# Shaping a nanobody against a Bacteroidota acylphosphatase

A glutamine sits on a loop just beyond a helix in our target, an acylphosphatase from Bacteroidota. Around it lies a largely helical patch of polar and aliphatic side chains, which the binder, a nanobody, faces.

Target sequence: MVYAIKLHIEGKVQGVNYRYSAMQQAISLQLCGWVKNNADGTVSAHVEGPKEIVELFITWCKQGPSDAQVLHVEIENAEPENFSEFKIIR

Starting nanobody: QVQLQESGGGLVQAGGSLRLSCAASGSITSEDTWGWYRQAPGKQREFVAISLGDGTYPAGSVKGRFTISRDNAKNTVYLQMNSLEPEDTAVYYCNVVADFRKYWGQGTQVTVSA

Structure prediction before any mutation:
């Protein structure tokens, strides 16, 4: 069973290597989906995979890379789209 | 480049056990993530168990029955499958993520008869 969520990430999260770091984390955790910068300075992501592993990714997202300051991570359930990879998108 | 070869599949009666092995060629470290997945006819491939660092993460449907383990010295991951049920019938695939690339084995058939 594939578990899917969307994340909305607020804080100092752009210009701090957040998307690239998130992609590396997702790939290493065997997760698929995408991550993007939003025009308002936030970051959005869709991640899907084993539920317990998705939860590890959420924990990482709340911390982010060392230069990030993550203030809030909003999570909502999503429908699996069965992505075959994890990409940075526009 | 990493190549993976699964072995240990076969036909077994319900209640029985099998141990799958997956050997990797190429450079694998203790930091790399291994997984077992399965695909039954007409169904999407589903995760079975993942080995990440010192942690193991079995799927809920196999928790308590299947155990993933690894031997880093042999570049090998195992899946011990106990209390097998006909619903466990599938092609089982191992994979590894190394250097941000995902590599898959060719699969091994497990068939569980009533």
């Amino acid at each position: 069973m594939v578990y899917a969520i969307k994340l909305h990430i607020e804080g100092k999260v752009q210009g701090v290597n957040y998307r690239y770091s998130a992609m590396q984390q997702a790939i290493s955790l065997q997760l698929c989906g995408w991550v993007k910068n939003n025009a308002d300075g936030t970051v959005s992501a869709h991640v899907e995979g084993p539920k317990e592993i998705v939860e590890l990714f959420i924990t990482w997202c709340k911390q982010g890379p060392s230069d990030a300051q993550v203030l809030h991570v909003e999570i909502e359930n999503a429908e699996p789209e069965n992505f075959s990879e994890f990409k940075i998108i526009r | 480049q990493v190549q993976l070869q699964e072995s240990g599949g076969g036909l077994v009666q319900a209640g029985g056990s099998l141990r799958l092995s997956c050997a990797a060629s190429g450079s694998i470290t203790s930091e790399d993530t291994w997984g077992w997945y399965r695909q039954a006819p007409g169904k999407q491939r589903e995760f079975v168990a993942i080995s990440l660092g010192d942690g193991t993460y079995p799927a809920g449907s196999v928790k308590g029955r299947f155990t993933i383990s690894r031997d880093n010295a042999k570049n090998t991951v195992y899946l011990q499958m106990n209390s097998l049920e006909p619903e466990d019938t599938a092609v089982y695939y191992c994979n590894v993520v190394a250097d941000f690339r995902k590599y898959w084995g060719q699969g091994t058939q497990v068939t569980v008869s009533a």

All structures here are predicted, and every effect comes from comparing those predictions, with nothing measured. Residues are numbered sequentially along each chain, without an antibody numbering scheme. Each variant is built on and compared with the running best, initially the starting nanobody.

## 1. How does Thr33→Met + Gly35→Arg + Lys102→Arg fare?

It underperforms in silico and is dropped. The binder's Thr33, in CDR1, hydrogen-bonds to the target's Ser28 backbone and to Gln30, the loop glutamine, which its Gly35 and Lys102 only graze. The variant has no reliable pose. Crowding is plausible, but no single swap can be blamed.

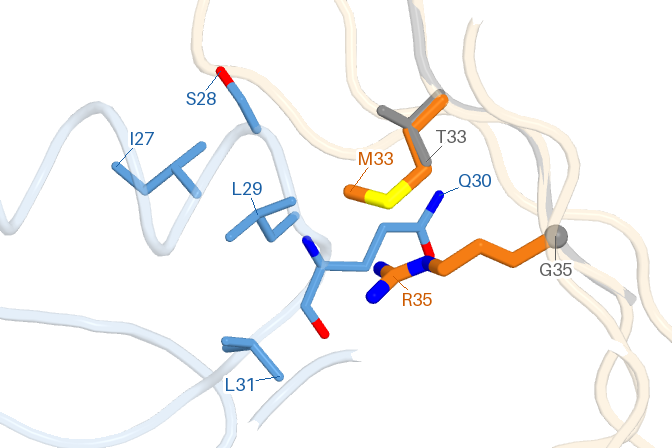
Thr33→Met + Gly35→Arg laid onto the earlier pose near Ser28 and Gln30, with old side chains gray, new ones orange and target residues blue. Only one of the repeated predictions is pictured each time, with dashes for its possible hydrogen bonds; the text goes by what most predictions agree on, which may be fewer bonds.

## 2. What does Thr33→Val do alone?

The predicted effect is negative, so threonine stays. Valine is similar in shape but lacks the hydroxyl, and the model cannot place this variant convincingly. That suggests the hydrogen bond to the target's Ser28 backbone helps hold the starting pose.

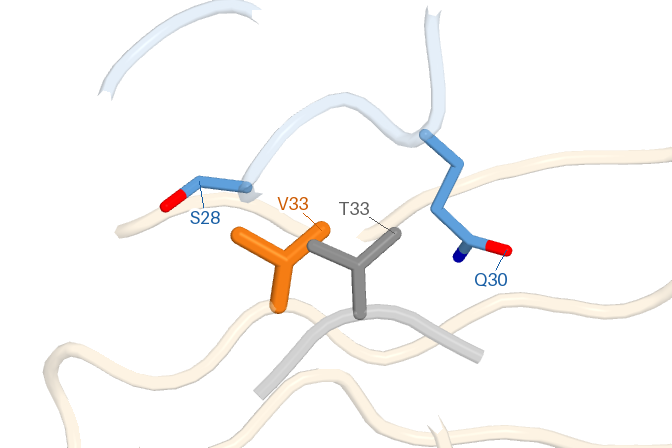
Thr33→Val beside the target's Ser28 and Gln30.

## 3. Where does Thr33→Phe + Trp34→Gly + Phe100→Asn rank?

It ranks worse and is set aside, with no dependable pose. The swaps remove the binder's Thr33 hydroxyl and the CDR3 ring resting on the target's Gln24. Its Trp34 hardly reaches the target but probably supports the nanobody's core, so any of the three could be responsible.

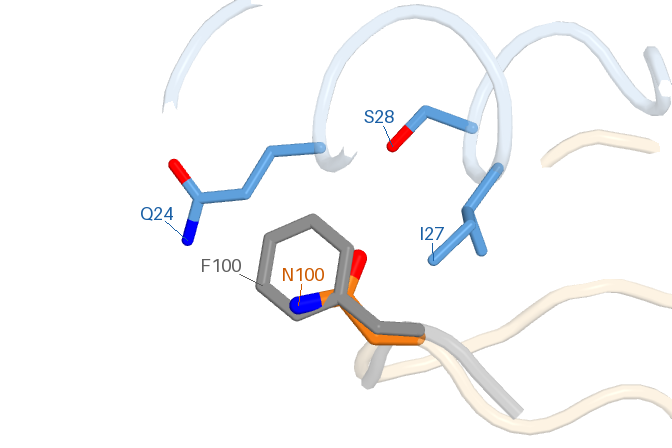
Phe100→Asn laid onto the earlier pose, near the target's Gln24, Ile27 and Ser28.

## 4. What comes of Gly55→Glu + Tyr57→Arg + Phe100→Leu?

This variant outperforms the start in silico and becomes the running best. In CDR2, the binder's Glu55 reaches the target's Leu56, where glycine had no lasting contact. Its Arg57 lies against the target's Glu52 and Leu56, whereas tyrosine met Glu52 and Ile53. Its Leu100 touches the target's Ile27 as well as Gln24.

The pose also shifts. The backbone of binder Gly60 now hydrogen-bonds to target Glu52, and binder Phe47 reaches target Ile53, while binder Thr33 loses its bond to target Gln30. Broader packing along the helices may explain the gain, but the swaps share the credit.

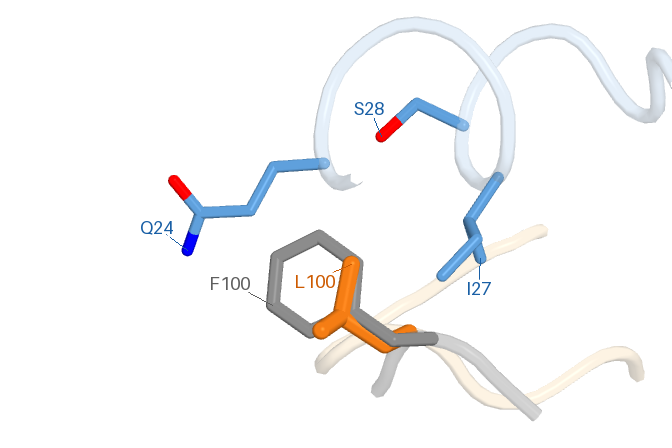
Phe100→Leu beside the target's Gln24, Ile27 and Ser28.

## 5. How does Arg57→Glu compare?

It ranks far worse, and arginine is kept. The binder's Arg57 lies along the target's Glu52 and Leu56, whereas glutamate yields no trustworthy pose. A shorter, negative side chain probably packs less well and is repelled by the acidic neighbor.

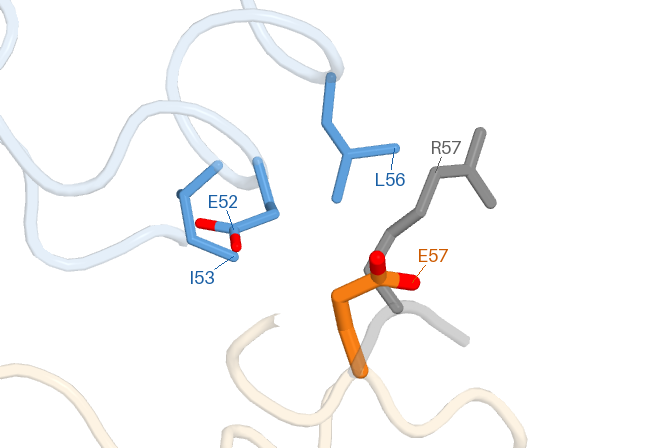
Arg57→Glu near the target's Glu52, Ile53 and Leu56.

## 6. What is the effect of Leu100→Val?

It is computed to be strongly unfavorable, so leucine remains. The binder's Leu100 spans the target's Gln24 and Ile27, and with valine the pose becomes uncertain. Valine is also hydrophobic, but it branches nearer the backbone and may lack the reach.

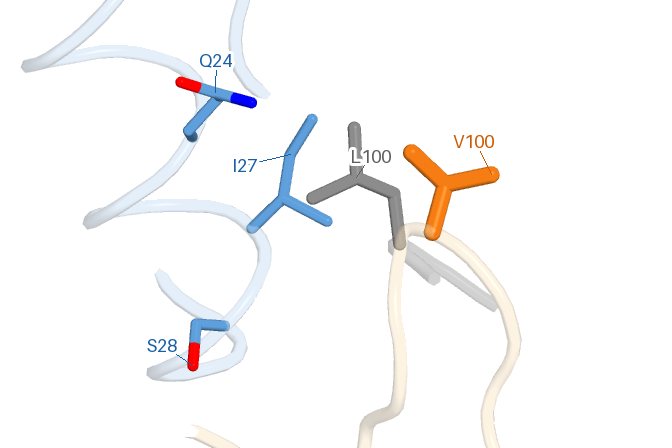
Leu100→Val near the target's Gln24, Ile27 and Ser28.

## 7. How does Thr33→Gln + Leu52→Ile + Lys102→Asn turn out?

It underperforms badly in silico and is discarded. In the running best, these binder positions meet the target's Ser28, Leu29 and Gln30, respectively. Three neighboring contacts are disturbed together and no credible pose emerges, leaving the individual effects unknown.

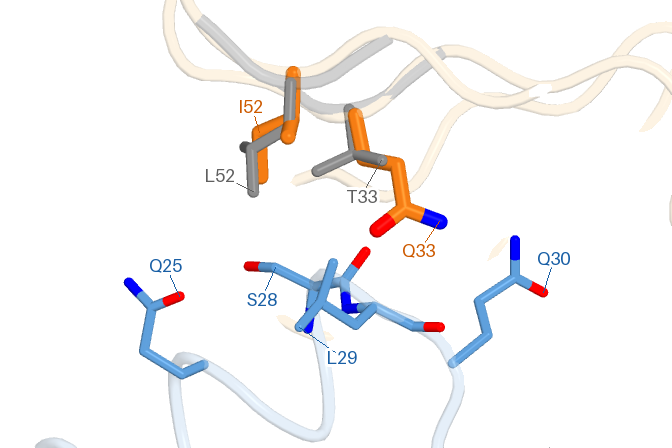
Thr33→Gln + Leu52→Ile laid onto the earlier pose, near the target's Ser28, Leu29 and Gln30.

## 8. What happens with Asn95→Phe?

The predicted effect is strongly negative, and asparagine stays. The binder's Asn95, at the base of CDR3, hydrogen-bonds to the target's Gln30. A phenyl ring cannot make that bond and may crowd the glutamine, which could explain why the model finds no firm placement.

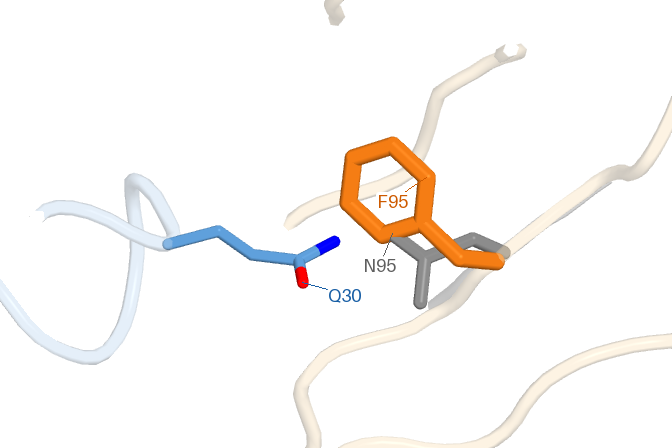
Asn95→Phe beside the target's Gln30.

## 9. Where does Arg57→Gly rank?

It ranks far worse and is dropped. Glycine removes the side chain covering the target's Glu52 and Leu56, and no reliable pose remains. Since glycine brings no negative charge, repulsion cannot explain every loss here: arginine itself appears to contribute.

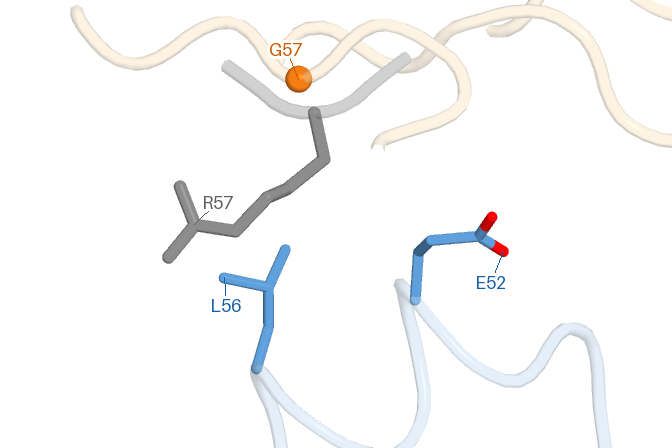
Arg57→Gly near the target's Glu52 and Leu56.

## 10. How does Pro58→Asp + Leu100→Val + Lys102→Pro fare?

It is computed to be highly unfavorable, leaving the running best unchanged. The pose is again unresolved. Leu100→Val was damaging alone, so we cannot judge the added acid near the target's Glu52 or the loss of the lysine lying against its Gln30.

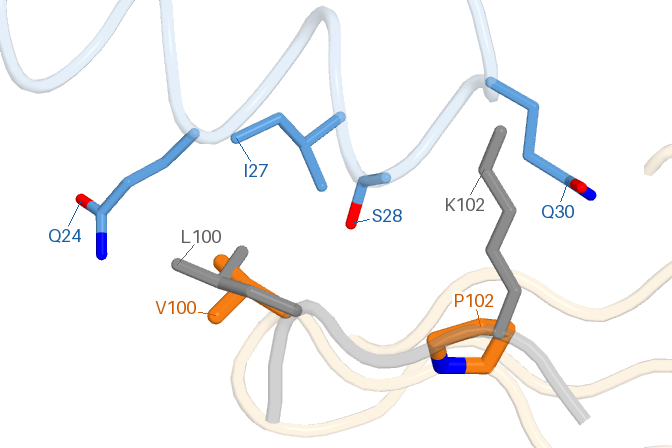
Leu100→Val + Lys102→Pro near the target's Gln24, Ile27 and Gln30.

## 11. What does Thr33→Tyr do?

It underperforms in silico, so threonine is retained. The ring settles against the target's Leu29 and Ile53, and binder Arg57 gains a salt bridge to target Glu55. However, threonine's packing and backbone hydrogen bond at the target's Ser28 disappear, and the new contacts apparently do not compensate.

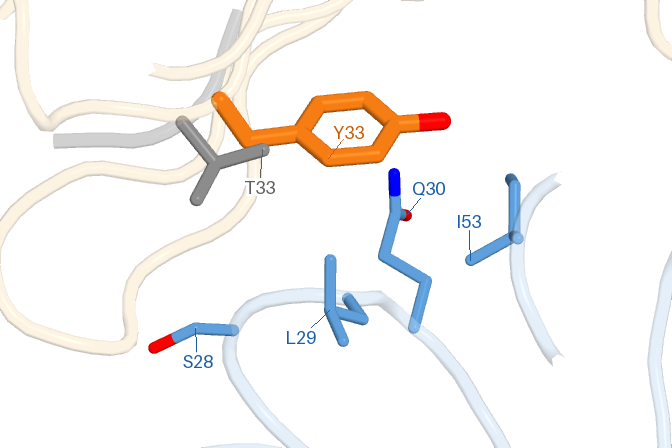
Thr33→Tyr among the target's Ser28, Leu29, Gln30 and Ile53.

## 12. What comes of Leu52→Gln?

The predicted effect is positive, and this variant becomes the running best. The binder's leucine rested on the target's Leu29, while the glutamine hydrogen-bonds to the target's Gln25. An amide can both donate and accept hydrogen bonds, which seems to suit this polar stretch of helix.

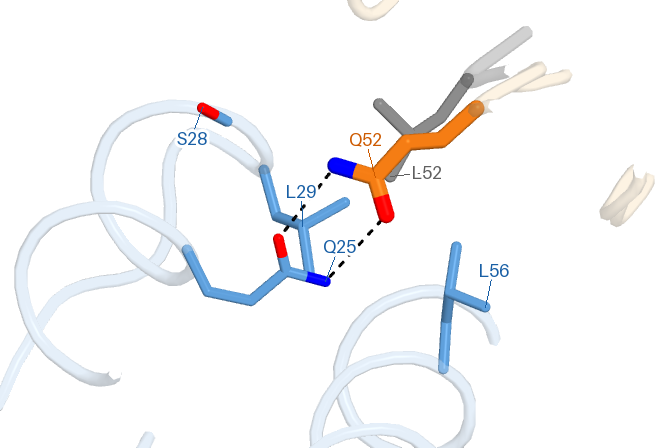
Leu52→Gln near the target's Gln25, Ser28 and Leu29.

## 13. How does Gln52→Asp + Pro58→Glu + Leu100→Gly compare?

It ranks far worse and is not kept. The binder loses the amide bonded to the target's Gln25 and the leucine on its Gln24 and Ile27, and gains acids facing an already acidic site. Any of these could account for the lack of a convincing pose.

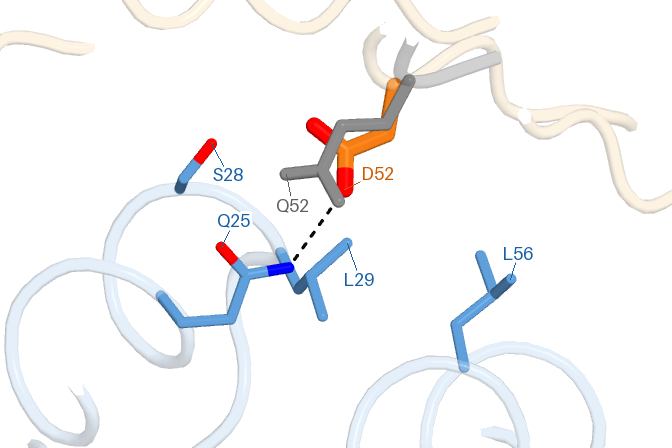
Gln52→Asp near the target's Gln25, Ser28 and Leu29.

## 14. What is the effect of Pro58→Val?

It is computed to be favorable and joins the running best. Like proline, valine only brushes the target's Glu52, so its own contacts do not explain the gain. The neighboring binder Arg57 renews its packing on that glutamate, perhaps because the backbone is freer to adjust.

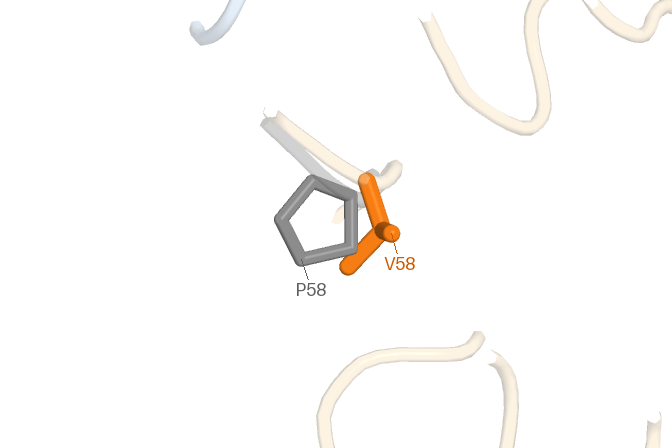
Pro58→Val, with no target residue close enough to be drawn.

## 15. How does Ile50→Met turn out?

It underperforms by a wide margin in silico, so isoleucine stays. The binder's Ile50 sits on the target's Ile53, and methionine reaches the target's Leu29 as well. Binder Arg57 picks up target Ile53 and binder Thr33 regains a lapsed hydrogen bond to target Ser28, while binder Phe47 loses touch with target Glu52. These contacts do not readily explain so large a drop.

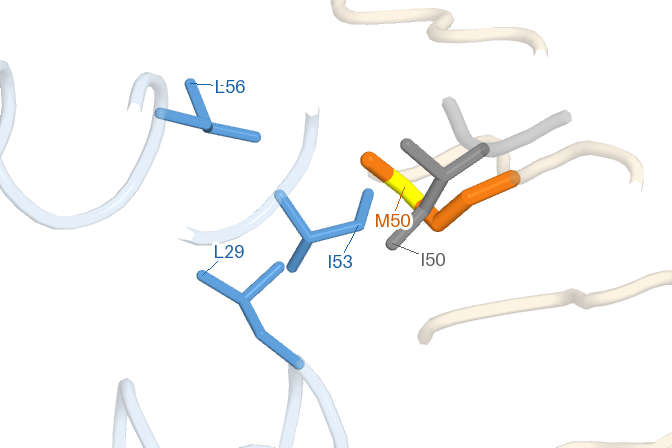
Ile50→Met near the target's Leu29, Ile53 and Leu56.

## 16. What happens with Asn95→Ala?

The predicted effect is negative, and asparagine is kept. Alanine scarcely reaches the target's Gln30, and the hydrogen bond is gone. Both a small and a bulky nonpolar replacement fall short, suggesting that the amide itself matters.

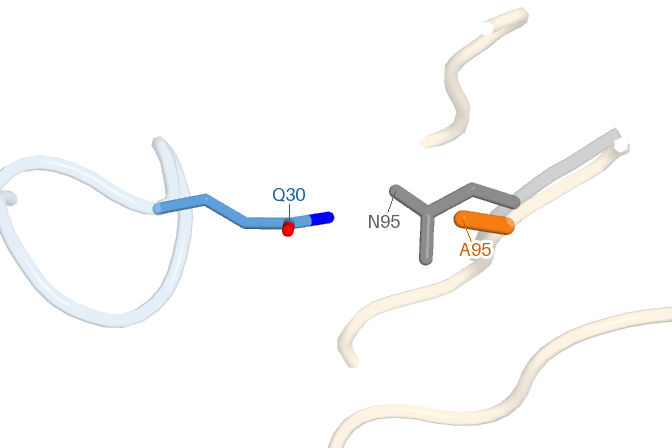
Asn95→Ala beside the target's Gln30.

## What this target wants from a binder

The best design overall is variant 14, carrying Leu52→Gln + Gly55→Glu + Tyr57→Arg + Pro58→Val + Phe100→Leu. It ranks far better than the start, although its predicted interface is only moderately confident.

Final nanobody: QVQLQESGGGLVQAGGSLRLSCAASGSITSEDTWGWYRQAPGKQREFVAISQGDETRVAGSVKGRFTISRDNAKNTVYLQMNSLEPEDTAVYYCNVVADLRKYWGQGTQVTVSA

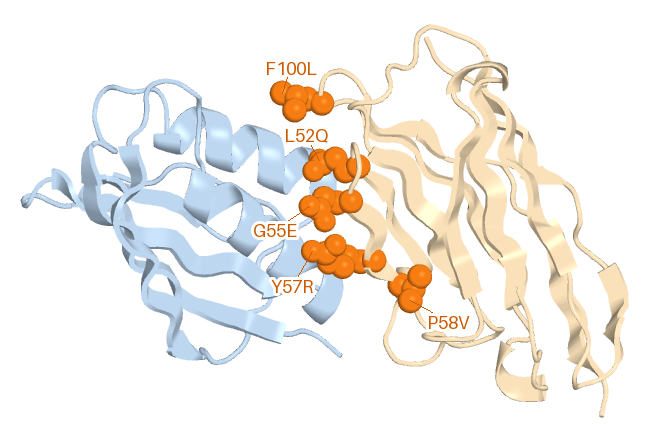
The final complex, with the target pale blue, the binder pale orange and side chains that differ from the start as orange spheres.

The predictions favor neutral hydrogen-bonding partners for the target's glutamines: binder Asn95 and framework Tyr37 for Gln30, and binder Gln52 for Gln25. Tyr37 is never varied, so its role rests on the modelled contact. Small, polar threonine is preferred at binder position 33, against the target's Ser28.

Along the helices, the predictions favor binder Leu100 over the target's Gln24 and Ile27, binder Ile50 on its Ile53, and a long, positive Arg57 across its Glu52 and Leu56, with valine at binder position 58. The binder's Phe47, Glu55 and Gly60 backbone complete that side, though none is tested alone.

They disfavor an acid or glycine at binder position 57, a shorter side chain at 100, nonpolar replacements at 95, valine or tyrosine at 33, and methionine at 50. New contacts alone do not guarantee a better-ranked design.